A leucine on one of the target's strands lies at the heart of this binding site, where a nanobody meets both its side chain and its backbone. Around it are aspartates, further nonpolar strand residues and a helical surface bearing aromatic rings. The target is a PqqD family protein from Enterococcus.

Target sequence: MRLNGELAYEKLGNDLYLSLNDEIYLLDNEVSIYIFELLKTNVALSHVKEKVLIRFADSGDYSNEEKEKYITEFISDLINNQILLQDQVNQ

Starting nanobody: DVQLVESGGGLVHPGGSLRLSCAASGRTSGIKRSGWFRQAPGKDREFVAAIKASSGSTYYADSVQGRFTISRDNDKNSVYLQMNSLKPEDTAVYYCAATLDDDDDPPPLYKFYWGRGTQVTVSS

Predicted structure:
Amino acid sequence: MRLNGELAYEKLGNDLYLSLNDEIYLLDNEVSIYIFELLKTNVALSHVKEKVLIRFADSGDYSNEEKEKYITEFISDLINNQILLQDQVNQ
Amino acid sequence: DVQLVESGGGLVHPGGSLRLSCAASGRTSGIKRSGWFRQAPGKDREFVAAIKASSGSTYYADSVQGRFTISRDNDKNSVYLQMNSLKPEDTAVYYCAATLDDDDDPPPLYKFYWGRGTQVTVSS
């Protein structure tokens, strides 16, 4: 997985602004911003999931299942908006 | 949905001032961030200023820091951009923008709503 090469982004205070295809998006959540930072390094999705669960393991408010659902939904949103691109695997 | 209407654009000499207004209507109670972006001819749309609805905290692009001031009037559901010490480089269409918070099932990724824009021209 990799970020779209046309994506522009800028951190302003505790907010991360994303720009792509004449659209602007906001990330204002620590977990979503951390996920985005990992995706800049072109890591595999399974590795992102593992790192997020370790980094936020001390968060007592949510189960690991709830955290995994959040990660999955966020990644899906990034893909649906073409912010994150998936590599195709030929058979 | 929210609807945003900009006003206050125009022609001004270098060193002059303008005040832009953005009136919001519709689902204004859910606004999470309000802000201003601008687009010069042949350039990408760029961030100018933002204000956080919950705290009133403000943020500015480096190119406008100290010259532009964003503010909000909750009674009028309006956001303002005071632009001082204007330069030719500030010439652009200025867009009001806002994001909404959906409490029922909030998305992790918040998309901005846009006004139609107001032209600001700084020329001698």

All structures and outcomes here are computed predictions of the interface, and none is a laboratory measurement. Numbering runs sequentially along each chain and follows no antibody scheme.

That leucine is target L26. The binder's CDR3 runs alongside it, with Y110 and F112 making backbone hydrogen bonds to target L26 and I24, while K32 and R33 in CDR1 pair with target aspartates. Each design is compared with the baseline, the best design so far, which begins as the starting nanobody.

Design 1 combines L109F, K111G and F112P in CDR3 and is predicted to bind far more weakly. In the baseline, L109 nestles among target Y25, L27, L78 and I83, K111 pairs with target E23, and F112 lies along the strand. The variant cannot be placed reliably. Proline has no amide hydrogen and may disrupt strand pairing, but the changes cannot be judged separately.

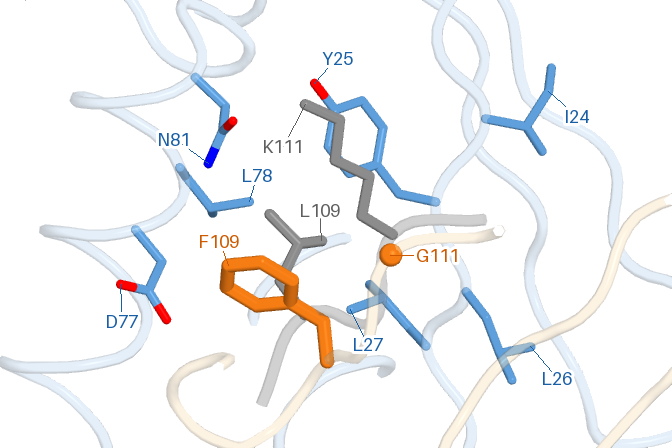
L109F and K111G are laid onto the earlier pose near target Y25, L27 and L78, with old side chains gray, new ones orange and target residues blue. Dashes in these pictures mark polar contacts in a single prediction; only those that persist from model to model count as bonds in the text.

Design 2, with R33A in CDR1 and D104G in CDR3, is predicted to impair binding. R33 forms salt bridges with target D15 and D28 and rests on L26, whereas alanine only grazes that leucine. Binder K52 takes up target D15. Position 104 has no stable contact before or after, so losing the long side chain at 33 is the likelier cause.

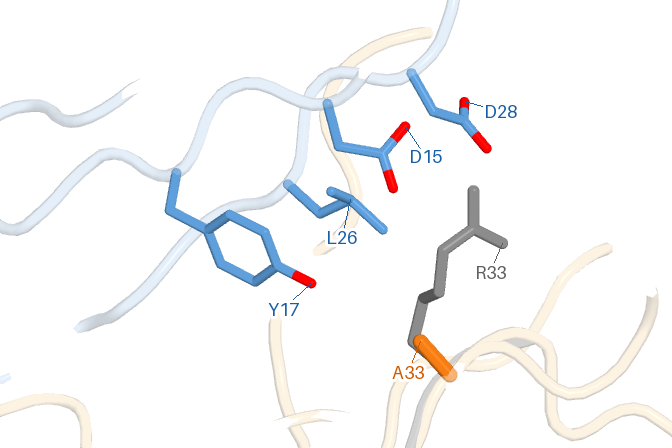
R33A is shown with target D15, Y17, L26 and D28.

Design 3 makes K52Y in CDR2, a change predicted to be deleterious. The lysine has no lasting partner, and the tyrosine donates a hydrogen bond to target D15. Elsewhere, binder K32, Y59 and K111 lose packing against target L26, L12 and E23, respectively. In this setting those losses may outweigh the new bond.

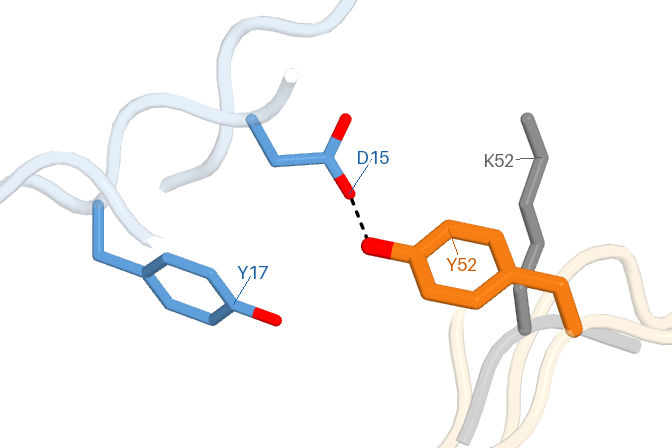
K52Y is shown beside target D15 and Y17.

Design 4 joins R33I to the CDR3 changes P108W and Y110F and is predicted to bind more weakly. W108 adds target E73 to proline's neighbors Y70 and F74, and F110 keeps the backbone bond while leaning on target L26 and D28. However, I33 gives up the salt bridges, and binder K32 and F112 slip off target L26. The added surface apparently fails to compensate.

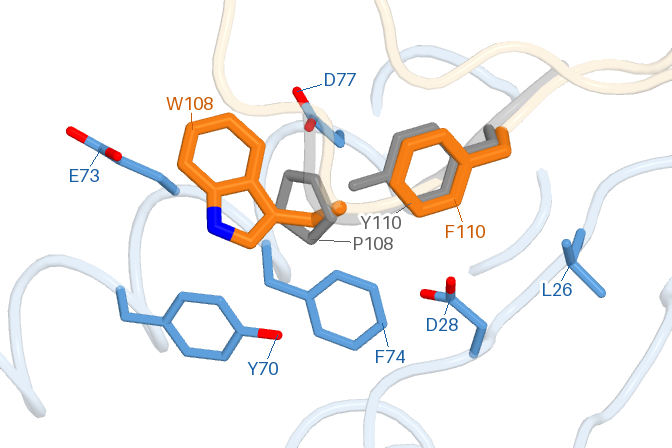
P108W and Y110F appear with target L26, D28, Y70, E73 and F74.

Design 5 carries R33S, Y59E in CDR2 and K111E, and is predicted to impair binding severely. No dependable arrangement of the complex emerges. The changes remove basic partners of target D15, D28 and E23, along with a ring that covers target L12 and G13. Adding negative charge against this acidic surface plausibly causes repulsion.

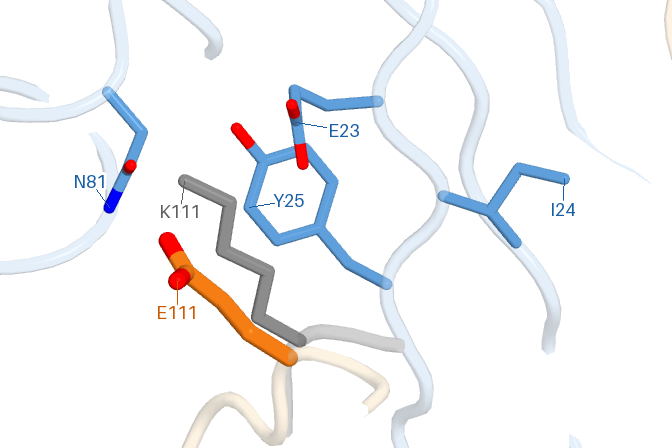
K111E is shown near target E23, I24, Y25 and N81.

Design 6 alters CDR3 with P108Y, Y110M and K111L, which together are predicted to be deleterious. Y108 hydrogen-bonds to target E73, and M110 keeps the strand pairing. L111 still touches target E23 and Y25 but cannot form a salt bridge. As in design 4, binder K32 and F112 lose contact with target L26, which may be a shared weakness.

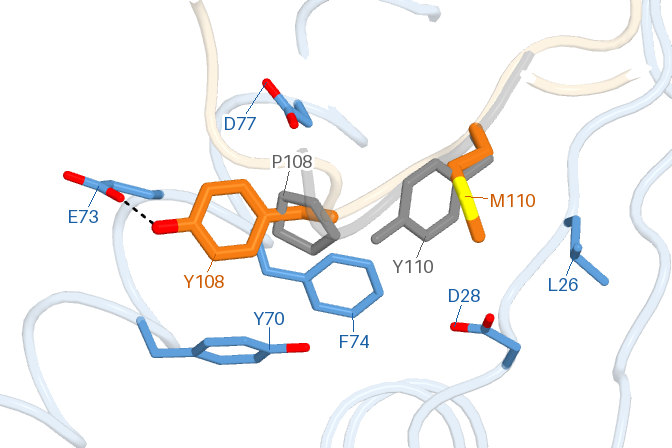
P108Y and Y110M appear with target L26, D28, Y70, E73 and F74.

Design 7 makes K32Y in CDR1 and is predicted to bind more tightly. Lysine's salt bridge to target D28 gives way to a tyrosine that both hydrogen-bonds to the aspartate and lies against it. Framework F47 gains target Y17, while binder Y59 leaves target L12 and G13. A polar ring seems to suit this spot better than a flexible charge, and K32Y enters the baseline.

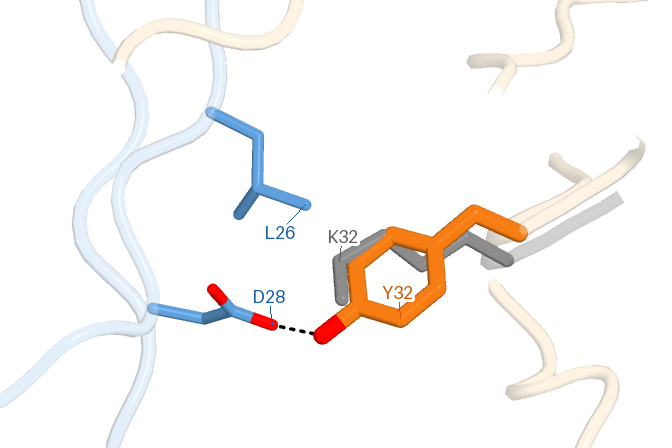
K32Y is shown with target L26 and D28.

Design 8 brings T99V, P106R and P108V to CDR3 and is predicted to improve binding. R106 reaches target Y70, V108 makes only light contacts, and V99 has no stable partner. The unchanged binder P107 now settles against target V31, S32 and F74, although F112 loses its backbone bond. Replacing the flanking prolines may let the loop fit the helices better. All three changes are carried forward, with no individual credit possible.

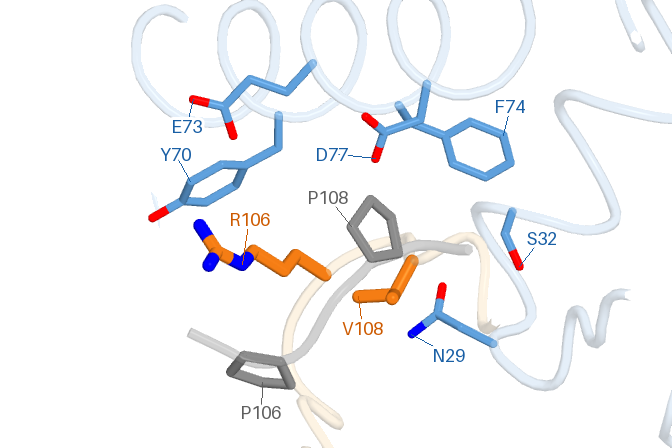
P108V and P106R appear with target N29, S32, Y70 and F74.

Design 9, with R33V, P107G and L109V, is predicted to bind much more weakly. V33 lacks arginine's salt bridges, and glycine abandons the helical patch that P107 covers. The shorter V109 stays in its pocket but no longer reaches target N81 or I83. Each change removes bulk from a contact, and any could contribute.

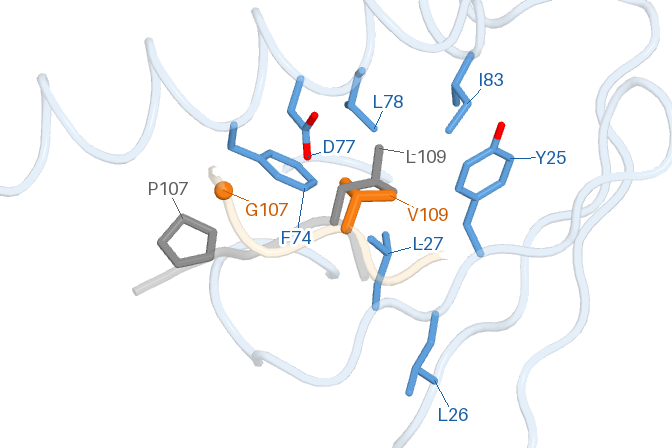
L109V and P107G are shown among target Y25, L27, F74, L78 and I83.

Design 10 makes R33I alone and is predicted to impair binding. Isoleucine merely brushes target D15, Y17 and L26. Binder K52 picks up target D15, while framework D44 comes close to the like-charged target D22. This side chain, branched near the backbone, seems to surrender the salt bridges without supplying firm packing in return.

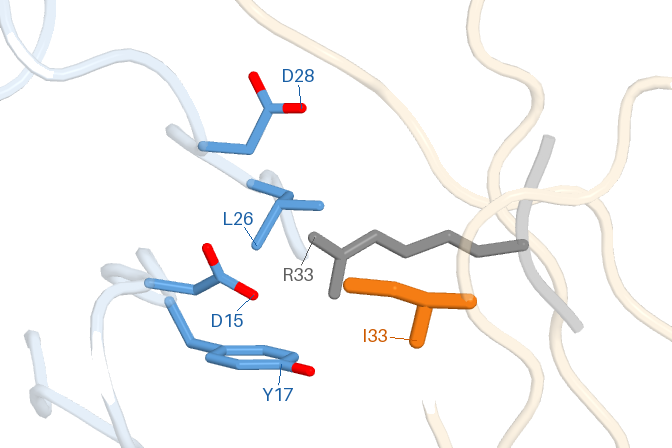
R33I is shown with target D15, Y17, L26 and D28.

Design 11 combines Y32R and R33Y in CDR1 with D105W in CDR3 and is predicted to be strongly deleterious. R32 forms a salt bridge with target D28, Y33 hydrogen-bonds to target D15, and W105 spreads beyond target Y62 to V31, K67 and Y70. These contacts do not explain so large a drop, though the favorable Y32 is gone.

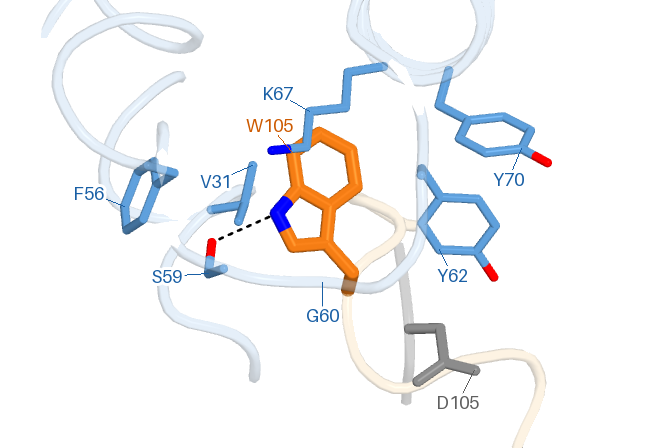
D105W is shown among target V31, S59, Y62, K67 and Y70.

Design 12 pairs R33L with K52Y and is predicted to be beneficial. L33 gives up the salt bridges but stays seated on target L26. Y52 hydrogen-bonds to target D15 and the backbone of L12, and binder Y32 moves its hydrogen bond from target D28 to D15 while gaining L26. Since K52Y alone was unfavorable in the starting design, context appears to matter: removing arginine may free D15 for the tyrosines. Both changes join the baseline.

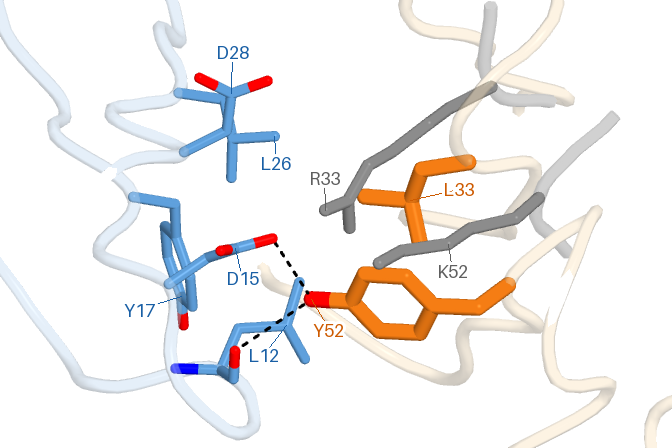
R33L and K52Y appear with target L12, D15, L26 and D28.

Design 13 makes D105T in CDR3 and is predicted to be neutral. The aspartate sits near the like-charged target D61, while threonine skims target N29, D61 and Y62. Any repulsion relieved seems unimportant, and the baseline keeps D105.

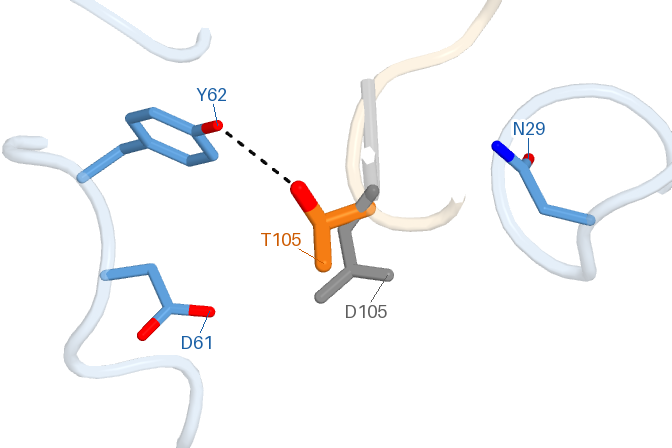
D105T is shown with target N29, D61 and Y62.

Design 14 makes the neighboring change D104M, and predicted binding is about the same. A hydrogen bond to target Y62 becomes a glancing touch, and binder R106 loses its contacts with target N29 and Y62. These interactions appear dispensable, and the baseline stands.

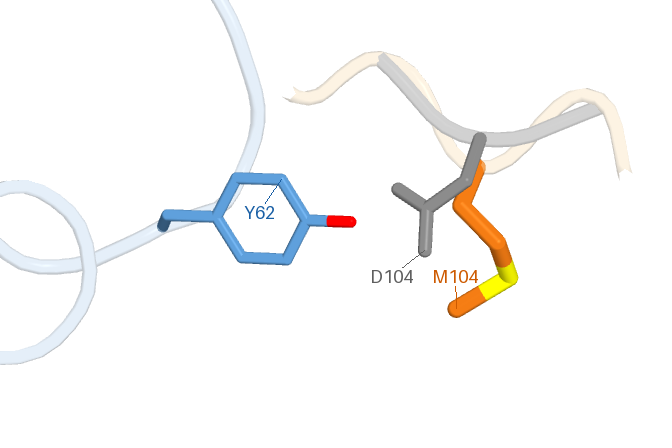
D104M is shown beside target Y62.

Design 15 puts R106P and K111P into CDR3 and is predicted to bind far more weakly. R106 lies against target Y62 and Y70 and makes a backbone hydrogen bond to N29, none of which proline retains. Binder P107 also loses target V31 and I35, and P111 only skirts target Y25, on which the lysine rests. The loop appears to loosen from the helices.

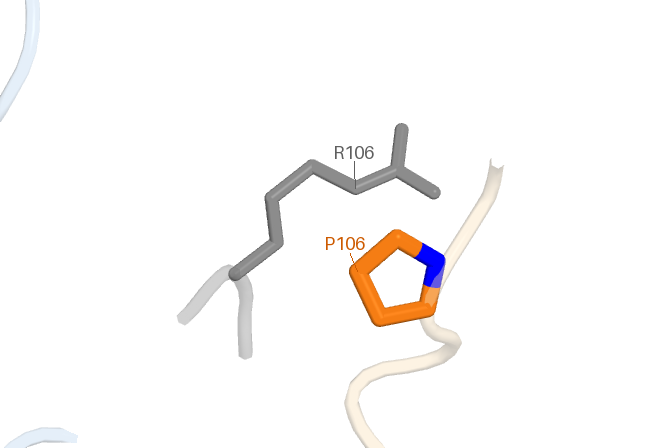
R106P is shown with the old binder laid onto the new pose and no target residue near enough to draw.

Design 16 makes Y52R in CDR2 and is predicted to impair binding greatly. Arginine forms a salt bridge with target D15 but drops the bond to the L12 backbone. Binder Y32 loses target D15, and binder L33 loses target L26. A complementary charge seems a poor substitute for the arrangement that the tyrosine supports.

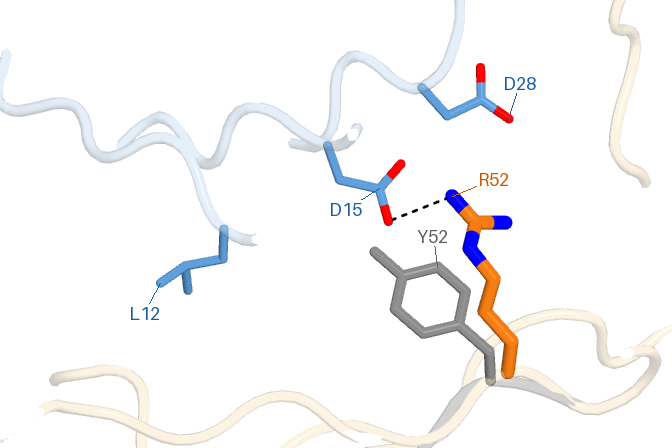
Y52R is shown with target L12, D15 and D28.

Design 17 makes K111P alone and is predicted to leave binding essentially unchanged. Lysine's packing against target Y25 becomes light contact with I24 and Y25, and the change is not kept. Its tolerance points to R106P, alone or in combination, as the source of the loss in design 15.

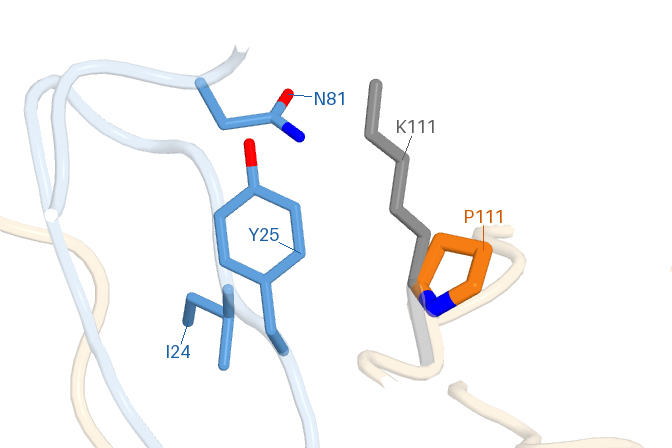
K111P is shown with target I24, Y25 and N81.

The best overall is design 12, which carries K32Y, R33L, K52Y, T99V, P106R and P108V and is predicted to bind far more tightly than the starting nanobody.

Final sequence: DVQLVESGGGLVHPGGSLRLSCAASGRTSGIYLSGWFRQAPGKDREFVAAIYASSGSTYYADSVQGRFTISRDNDKNSVYLQMNSLKPEDTAVYYCAAVLDDDDDRPVLYKFYWGRGTQVTVSS

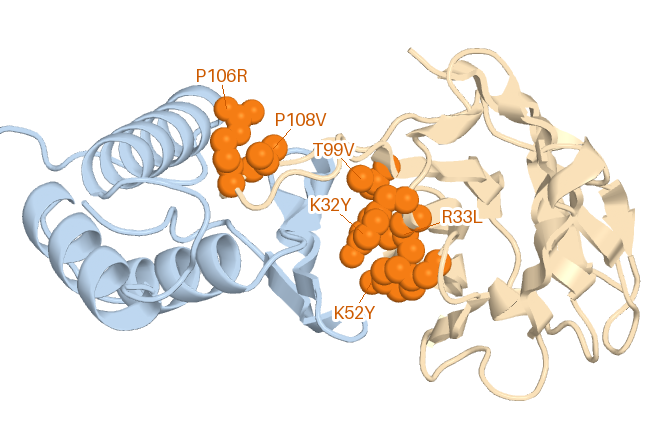
The whole final complex is shown with the target pale blue, the binder pale orange and side chains that differ from the start as orange spheres.

Around target D15 and L26, the predictions favor tyrosines at binder positions 32 and 52 together with leucine at 33, a set that supplies both hydrogen bonds and packing. In CDR3 they favor R106 and P107 against the helical surface, in the company of V99 and V108. They also favor keeping L109 in its largely nonpolar pocket and Y110 and F112 paired with the target strand, although these positions are only changed in combinations. Positions 104, 105 and 111 each tolerate the single change tried.

The predictions argue against isoleucine at 33, arginine at 52 and a return to proline at 106. They also disfavor combinations that shrink 107 and 109, place a large ring at 108 or proline at 112, or add glutamates at 59 and 111. Acidic as this site is, the modelled interface favors well-fitted polar rings and nonpolar contact over simply adding salt bridges.